User: The target is a LuxR family transcriptional regulator from an Isorropodon fossajaponicum symbiont, possibly just one domain of it.

Target sequence: MLFCVLLQSILFWHEIVINSRYTQDLQQDLQQANKDKKTYSKQIKIFKNELFKVLEIQFKEWSLSKSEQEVALLLLLKGLSLEEISQIRGTKEKTIRQQQASTIYQKSNLKGRHELSAYFAVKSLF

Starting antibody Fv: VH: QVQLQQSAAELARPGASVKMSCKASGYDFTRSRMHWIKQRPGQGLEWIGYILPLIDLAEYNQKFRDKTTLTADKSSSTAYMQLSSLTSEDSAVYYCARLGGYPSGLDYWGQGTLVTVSA VL: QAVVTQESALTTSPGETVTLTCRSSTGPVTEGNEPNWVQEKPDHLFTGLIGGTSDRFPGVPARFSGSLIGDKAALTITGAQTEDEAIYFCALVYDVDPVFGGGTKLTVL

Backbone model:
Amino acid sequence: MLFCVLLQSILFWHEIVINSRYTQDLQQDLQQANKDKKTYSKQIKIFKNELFKVLEIQFKEWSLSKSEQEVALLLLLKGLSLEEISQIRGTKEKTIRQQQASTIYQKSNLKGRHELSAYFAVKSLF
Amino acid sequence: QVQLQQSAAELARPGASVKMSCKASGYDFTRSRMHWIKQRPGQGLEWIGYILPLIDLAEYNQKFRDKTTLTADKSSSTAYMQLSSLTSEDSAVYYCARLGGYPSGLDYWGQGTLVTVSA
Amino acid sequence: QAVVTQESALTTSPGETVTLTCRSSTGPVTEGNEPNWVQEKPDHLFTGLIGGTSDRFPGVPARFSGSLIGDKAALTITGAQTEDEAIYFCALVYDVDPVFGGGTKLTVL
Repeated sequence: MLFCVLLQSILFWHEIVINSRYTQDLQQDLQQANKDKKTYSKQIKIFKNELFKVLEIQFKEWSLSKSEQEVALLLLLKGLSLEEISQIRGTKEKTIRQQQASTIYQKSNLKGRHELSAYFAVKSLF
Repeated sequence: QVQLQQSAAELARPGASVKMSCKASGYDFTRSRMHWIKQRPGQGLEWIGYILPLIDLAEYNQKFRDKTTLTADKSSSTAYMQLSSLTSEDSAVYYCARLGGYPSGLDYWGQGTLVTVSA
Repeated sequence: QAVVTQESALTTSPGETVTLTCRSSTGPVTEGNEPNWVQEKPDHLFTGLIGGTSDRFPGVPARFSGSLIGDKAALTITGAQTEDEAIYFCALVYDVDPVFGGGTKLTVL
């Protein structure tokens, strides 16, 4: 029947138009999410640069060696356990704990990881 | 398996810059230091620096500090080294090498990227 | 400014034991220097052998061993094979900076 063919064509075309608009909306949403992600990445990069400047000045004042600075950064920025830091550095956990972490606390005159984090949390805010 | 695939050889003129890549697979790229090493023909190895992608920390041999920039893209597990202000002394093969966890040492190396600087 | 020194060349025969050494200009080599050994075969093929002074990386033949001997780090090949003909680099870490030796060319006749 001719009208049955016309009705099926109208319904099929309607489905194509709806799917095309849905696809376009998804593509626009993805583009916007990518733009937002890119903007936040730039802001995080700027913040990281300023944080590293503060840390570098303070590490210099504490006379930390390069290895002590890396351990201090890992203690501060990523909240890693001493075991995880040991694995990242390829150094035994005992060496990290007894020699490097203790030396950082001695040179900084701070009593441990909590005070180290609190010191920089206050300093970076002000 | 751990693999480090480096980018193709570069031909450059004096004063130009080149940026080479080292794509890592088979391990946690973000938690391992990636070292860069220079080898000139008939000469030994010179350490350039490393990057720790987890915190974007780069450390440089002072000889190369004004010459090189080390970066990493964690999403693609790729480390980059850019050489600037090229001279004939920069003509060399450049390697990336992973620092293994324990024991500490450069266990896996890329195949090298040849850089040729000629007028 | 640390200088790491290796023998420039050594010759051995198949089945013999040979020891390569690695010296630091700053004093005796210790485990704190994290001595490690790398093999370079023809066509710039680099493979890590030993890390942490004496620990073989996975897949490294048992004939390779690392140690501290006197003031130096050492790589010993017990029962050298013709395929061991290569250049061997040591690296010593000073703080975070590895310093490579000049490399030892091992010839196996």

How does this design sit?

Reply: Every structure and binding effect here comes from computation, with nothing measured. Numbering runs sequentially along each chain.

Heavy-chain R33 and Y50 meet target E70, while heavy-chain L52, I55 and L57 cover a hydrophobic patch including target L73, L74 and I88. Heavy-chain R31 and D56 form salt bridges with target E84 and K48. CDR-H3 rests on the target loop at G90 and K92, and light-chain D95 and V96 hold target K66 and S67.

User: What does heavy-chain R33Q do?

Reply: The prediction is essentially unchanged. In CDR-H1, arginine forms a salt bridge with target E70 and a hydrogen bond to the target R89 backbone, but sits near R89's positive charge. Glutamine only grazes target I88 and R89, so lost attraction and relieved repulsion may cancel. The parent sequence stays.

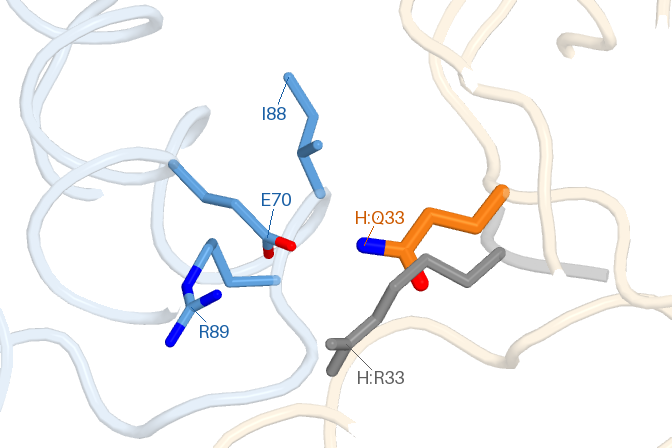
Heavy-chain R33Q beside target E70, I88 and R89, with the old side chain gray, the new one orange and target residues blue. Here and below, any dashes link polar atoms that lie close in one sampled model; some don't hold up in repeat predictions, and the text doesn't count them.

User: And heavy-chain I55L?

Reply: It ranks about level with the parent sequence, which stands. Leucine keeps this CDR-H2 position against target L73 and L74 but loses K78, and heavy-chain L57 slips off target L73. Either hydrophobic shape seems to serve.

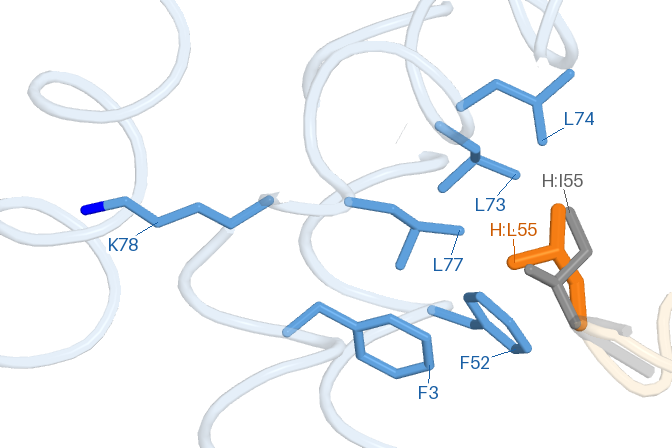
Heavy-chain I55L with target L73, L74, L77 and K78.

User: What about heavy-chain S104Y with light-chain E34Y?

Reply: The modelled interface improves, and this variant becomes the parent sequence. In CDR-H3, serine's packing on target G90 gives way to a backbone-to-backbone hydrogen bond. In CDR-L1, tyrosine lies against target T91, which glutamate hardly reaches. Heavy-chain Y102 also gains target G90 and T91, though heavy-chain R31 leaves target I88. Fuller coverage of this loop may explain the gain, but the pair alone cannot assign credit.

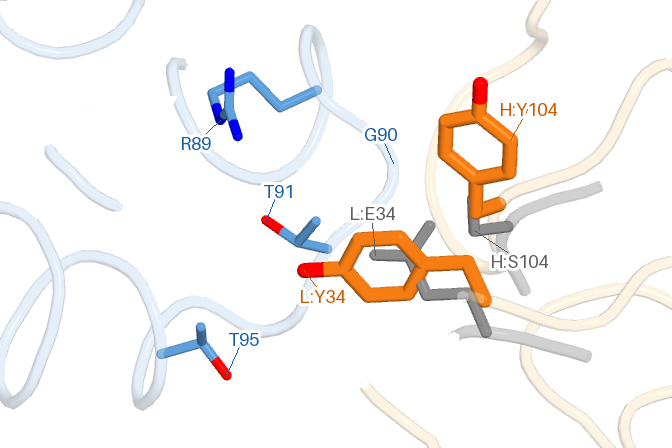
Heavy-chain S104Y and light-chain E34Y with target R89, G90, T91 and T95.

User: How does heavy-chain R33E fare?

Reply: It is expected to be a much weaker binder and is dropped. No reliable pose emerges, so the new contacts are unknown. Glutamate would replace the salt bridge to target E70 with a like charge, plausibly repelling it.

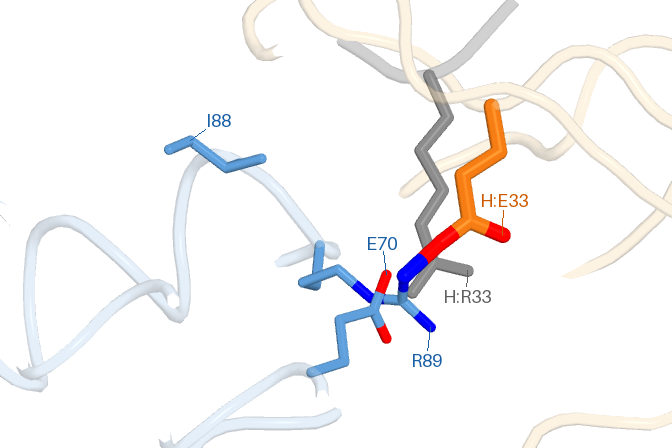
Heavy-chain R33E with target E70, I88 and R89.

User: What follows from heavy-chain R31N?

Reply: The ranking hardly moves, so the parent sequence remains. Asparagine gives up the CDR-H1 salt bridge to target E84 and merely brushes I88. That ion pair appears dispensable, perhaps because water competes for both charges.

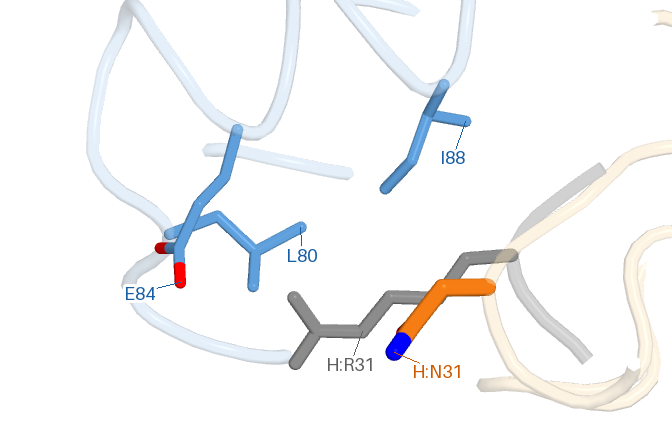
Heavy-chain R31N with target L80, E84 and I88.

User: And heavy-chain Y50F together with L52E?

Reply: This variant ranks far lower and is set aside, with no dependable pose. In CDR-H2, phenylalanine lacks the hydroxyl that bonds to target E70, while glutamate puts a charge where leucine meets hydrophobic target I88. Either mutation, or both, could be responsible.

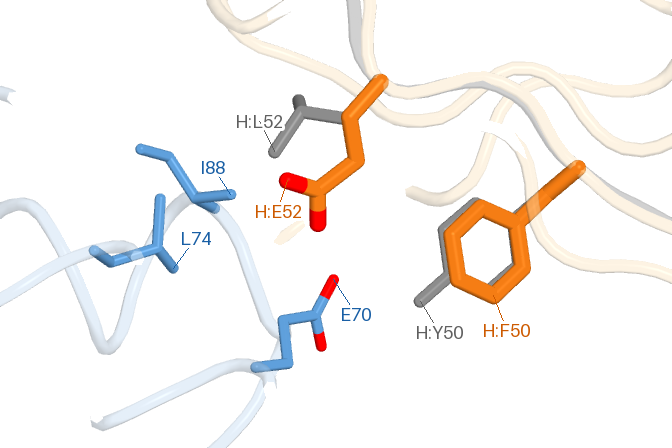
Heavy-chain Y50F and L52E, laid onto the parent sequence's pose, with target E70, L74 and I88.

User: What happens with heavy-chain G101Y?

Reply: It comes out behind in the prediction, and glycine stays. Like glycine, tyrosine only skims target Q87 and G90. Heavy-chain R31 regains target I88, but heavy-chain Y102 loses target G90, suggesting that the ring unsettles CDR-H3 while adding little itself.

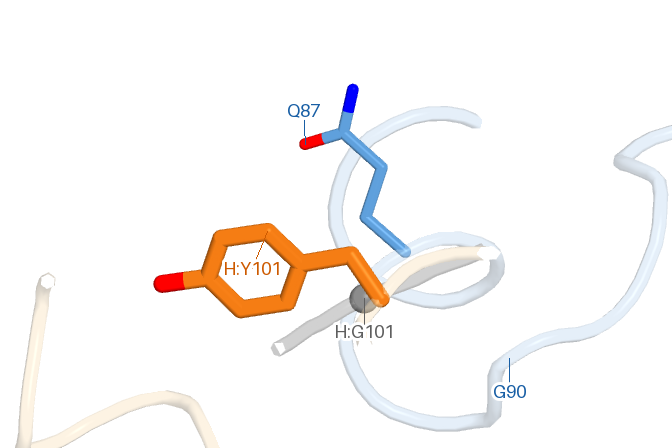
Heavy-chain G101Y with target Q87 and G90.

User: And heavy-chain G101L?

Reply: The modelled interface deteriorates, so this is not kept. Leucine does pack against target Q87, which glycine scarcely touches, while heavy-chain framework K74 nears the like charge of target K48. Since tyrosine also falls behind, the loop may need glycine's small size or backbone freedom.

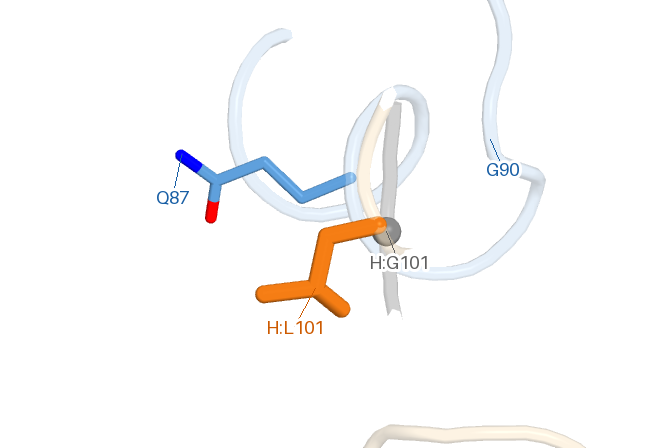
Heavy-chain G101L with target Q87 and G90.

User: What does heavy-chain R33Y give?

Reply: A better predicted binder, which becomes the parent sequence. Tyrosine trades the salt bridge for hydrogen bonds to target E70 and R89, and its ring rests on I88 and R89. A neutral residue that reaches both charges probably suits this spot better than one that repels either. Nearby, heavy-chain R31 and Y50 gain packing on target I88 and E70, respectively; heavy-chain L54 and I55 leave target K78, with L54 settling on target L77.

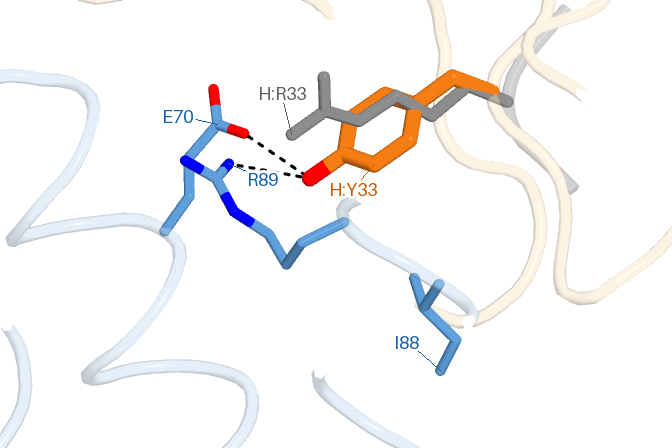
Heavy-chain R33Y with target E70, I88 and R89.

User: How about heavy-chain Y104P?

Reply: The modelled interface deteriorates sharply, and the mutation is discarded. Proline still touches target G90, but the backbone hydrogen bond disappears, and heavy-chain Y102 loses target G90 and T91. Proline has no amide hydrogen and restricts the backbone, either of which could disrupt this pairing.

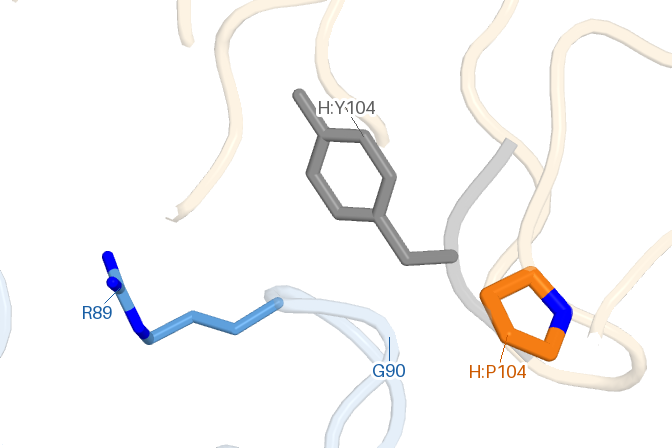
Heavy-chain Y104P with target R89 and G90.

User: And heavy-chain I55V?

Reply: It ranks about the same, leaving the parent sequence in place. Valine retains isoleucine's contacts with target L73 and L77, although heavy-chain L57 loses target L73. This position again seems tolerant of similar hydrophobic side chains.

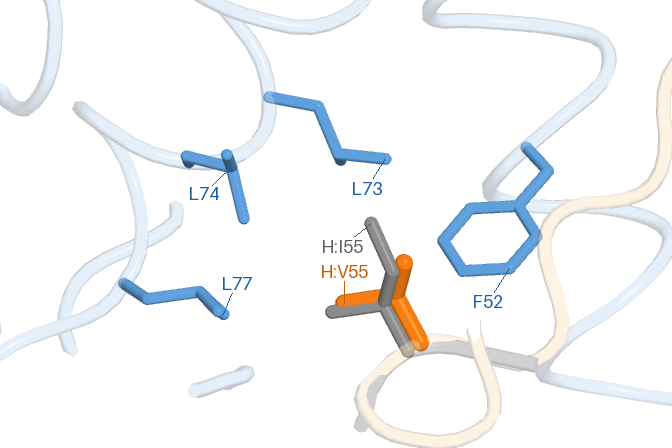
Heavy-chain I55V with target F52, L73, L74 and L77.

User: What about heavy-chain Y33Q with G101R?

Reply: The pair is a poorer predicted binder and is not adopted. Glutamine still bonds to target E70 but loses tyrosine's hold on I88 and R89. Arginine only brushes target S86, Q87, G90 and T91. Heavy-chain L99 gains target R89, while the packing that heavy-chain R31, Y50 and L54 acquired with Y33 disappears. Earlier variants suggest both mutations could contribute.

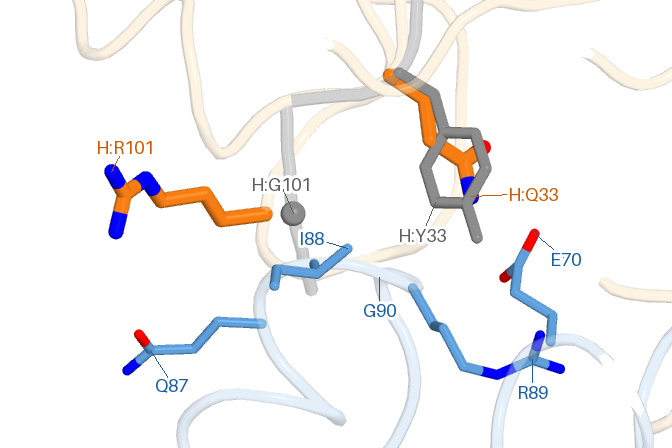
Heavy-chain Y33Q and G101R with target E70, Q87, I88, R89 and G90.

User: What does light-chain D95S do?

Reply: It comes out far behind in the prediction, so aspartate stays. In CDR-L3, aspartate hydrogen-bonds to the backbone of target K66 and S67; with serine, no trustworthy pose is found. Those residues begin a helix, where free amide groups welcome a carboxylate. Shorter, neutral serine probably cannot replace that anchor.

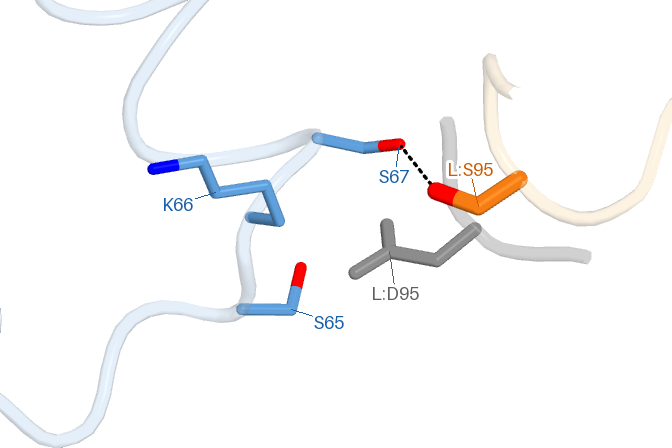
Light-chain D95S with target S65, K66 and S67.

User: And reverting with heavy-chain Y104S?

Reply: There is little predicted difference, and the parent sequence keeps tyrosine. Serine touches target G90 and also bonds to its backbone, though heavy-chain Y102 loses target G90, T91 and K92. The bond may matter more than the ring. This hints that light-chain E34Y supplies the earlier paired gain, although the background now differs.

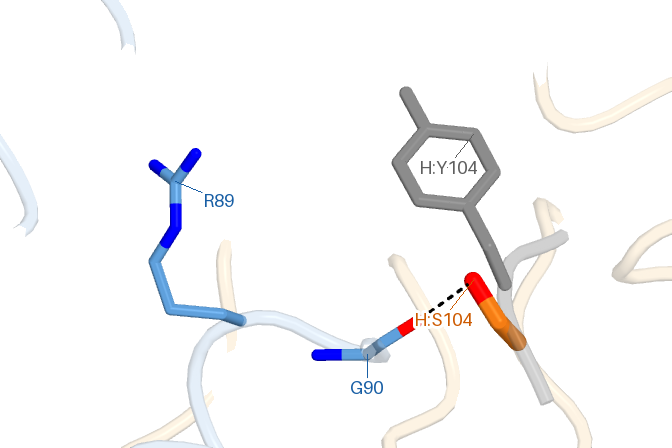
Heavy-chain Y104S with target R89 and G90.

User: How does heavy-chain Y33R with L52M do?

Reply: It ranks lower and is not carried forward. Arginine restores the salt bridge with target E70, but also the like charge beside R89, and loses the ring's packing. Methionine keeps leucine's contact with target I88 and adds E70 and L74, while neighboring contacts rearrange. Losing tyrosine is the likelier cause, given the earlier R33Y result, but methionine's own effect is unresolved.

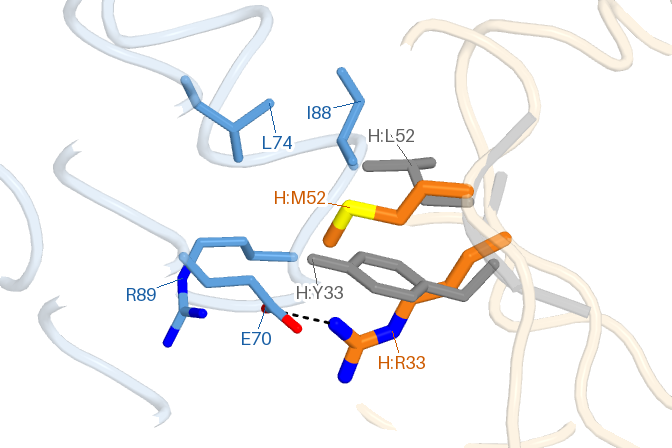
Heavy-chain Y33R and L52M with target E70, L74, I88 and R89.

User: What about heavy-chain L99I?

Reply: This variant is expected to be a stronger binder and becomes the parent sequence. In CDR-H3, leucine grazes target I88 and R89, whereas isoleucine has no stable target contact. Heavy-chain Y104 gains packing on target G90. Direct contacts do not explain the result; the branched side chain may help position the loop.

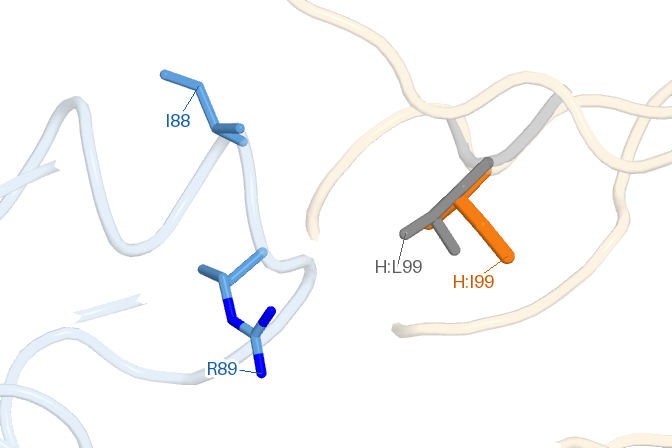
Heavy-chain L99I with target I88 and R89.

User: And heavy-chain Y50T?

Reply: The modelled interface deteriorates, so tyrosine is retained. It both hydrogen-bonds to and packs against target E70, whereas threonine makes no lasting target contact. Threonine has a hydroxyl too, but apparently lacks the reach.

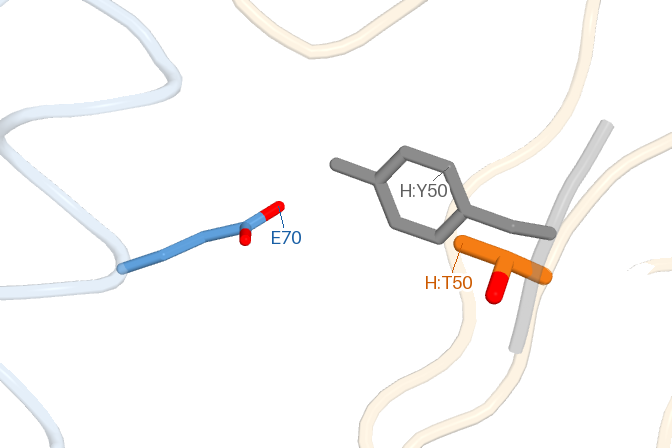
Heavy-chain Y50T with target E70.

User: Which design is best overall?

Reply: The one carrying heavy-chain R33Y, L99I and S104Y with light-chain E34Y. It ranks far higher than the start, with a confidently predicted interface.

Final sequence: VH: QVQLQQSAAELARPGASVKMSCKASGYDFTRSYMHWIKQRPGQGLEWIGYILPLIDLAEYNQKFRDKTTLTADKSSSTAYMQLSSLTSEDSAVYYCARIGGYPYGLDYWGQGTLVTVSA VL: QAVVTQESALTTSPGETVTLTCRSSTGPVTEGNYPNWVQEKPDHLFTGLIGGTSDRFPGVPARFSGSLIGDKAALTITGAQTEDEAIYFCALVYDVDPVFGGGTKLTVL

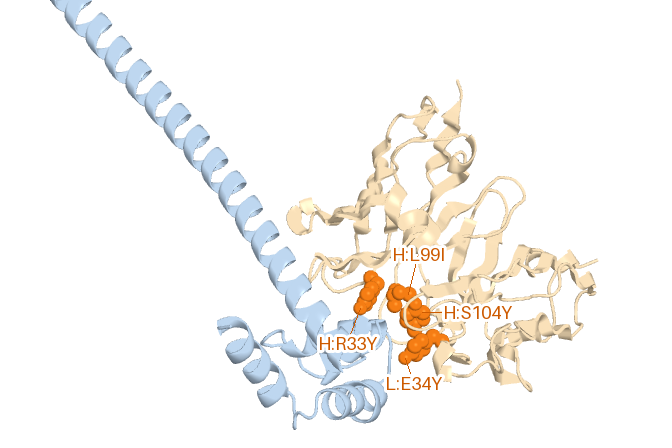
The whole final complex, with the target pale blue, the binder pale orange and side chains that differ from the start as orange spheres.

User: What does this target want from a binder?

Reply: The predictions favor tyrosines at heavy-chain 33 and 50, both bonding to target E70, with Y33 also engaging target I88 and R89. They favor aspartate at light-chain 95 against the backbone of target K66 and S67.

Along target G90 to K92, the favored arrangement has tyrosines at heavy-chain 102 and light-chain 34, and a residue at heavy-chain 104 that can bond to target G90, either tyrosine or serine. Glycine at heavy-chain 101 and isoleucine at heavy-chain 99 seem to support CDR-H3 indirectly.

Hydrophobic CDR-H2 residues cover target L73, L77 and I88, with isoleucine, leucine or valine acceptable at heavy-chain 55. The salt bridge from heavy-chain 31 appears optional.

The predictions argue against glutamate at heavy-chain 33, a short side chain at heavy-chain 50, the heavy-chain Y50F and L52E pair, bulk at heavy-chain 101, proline at heavy-chain 104 and serine at light-chain 95.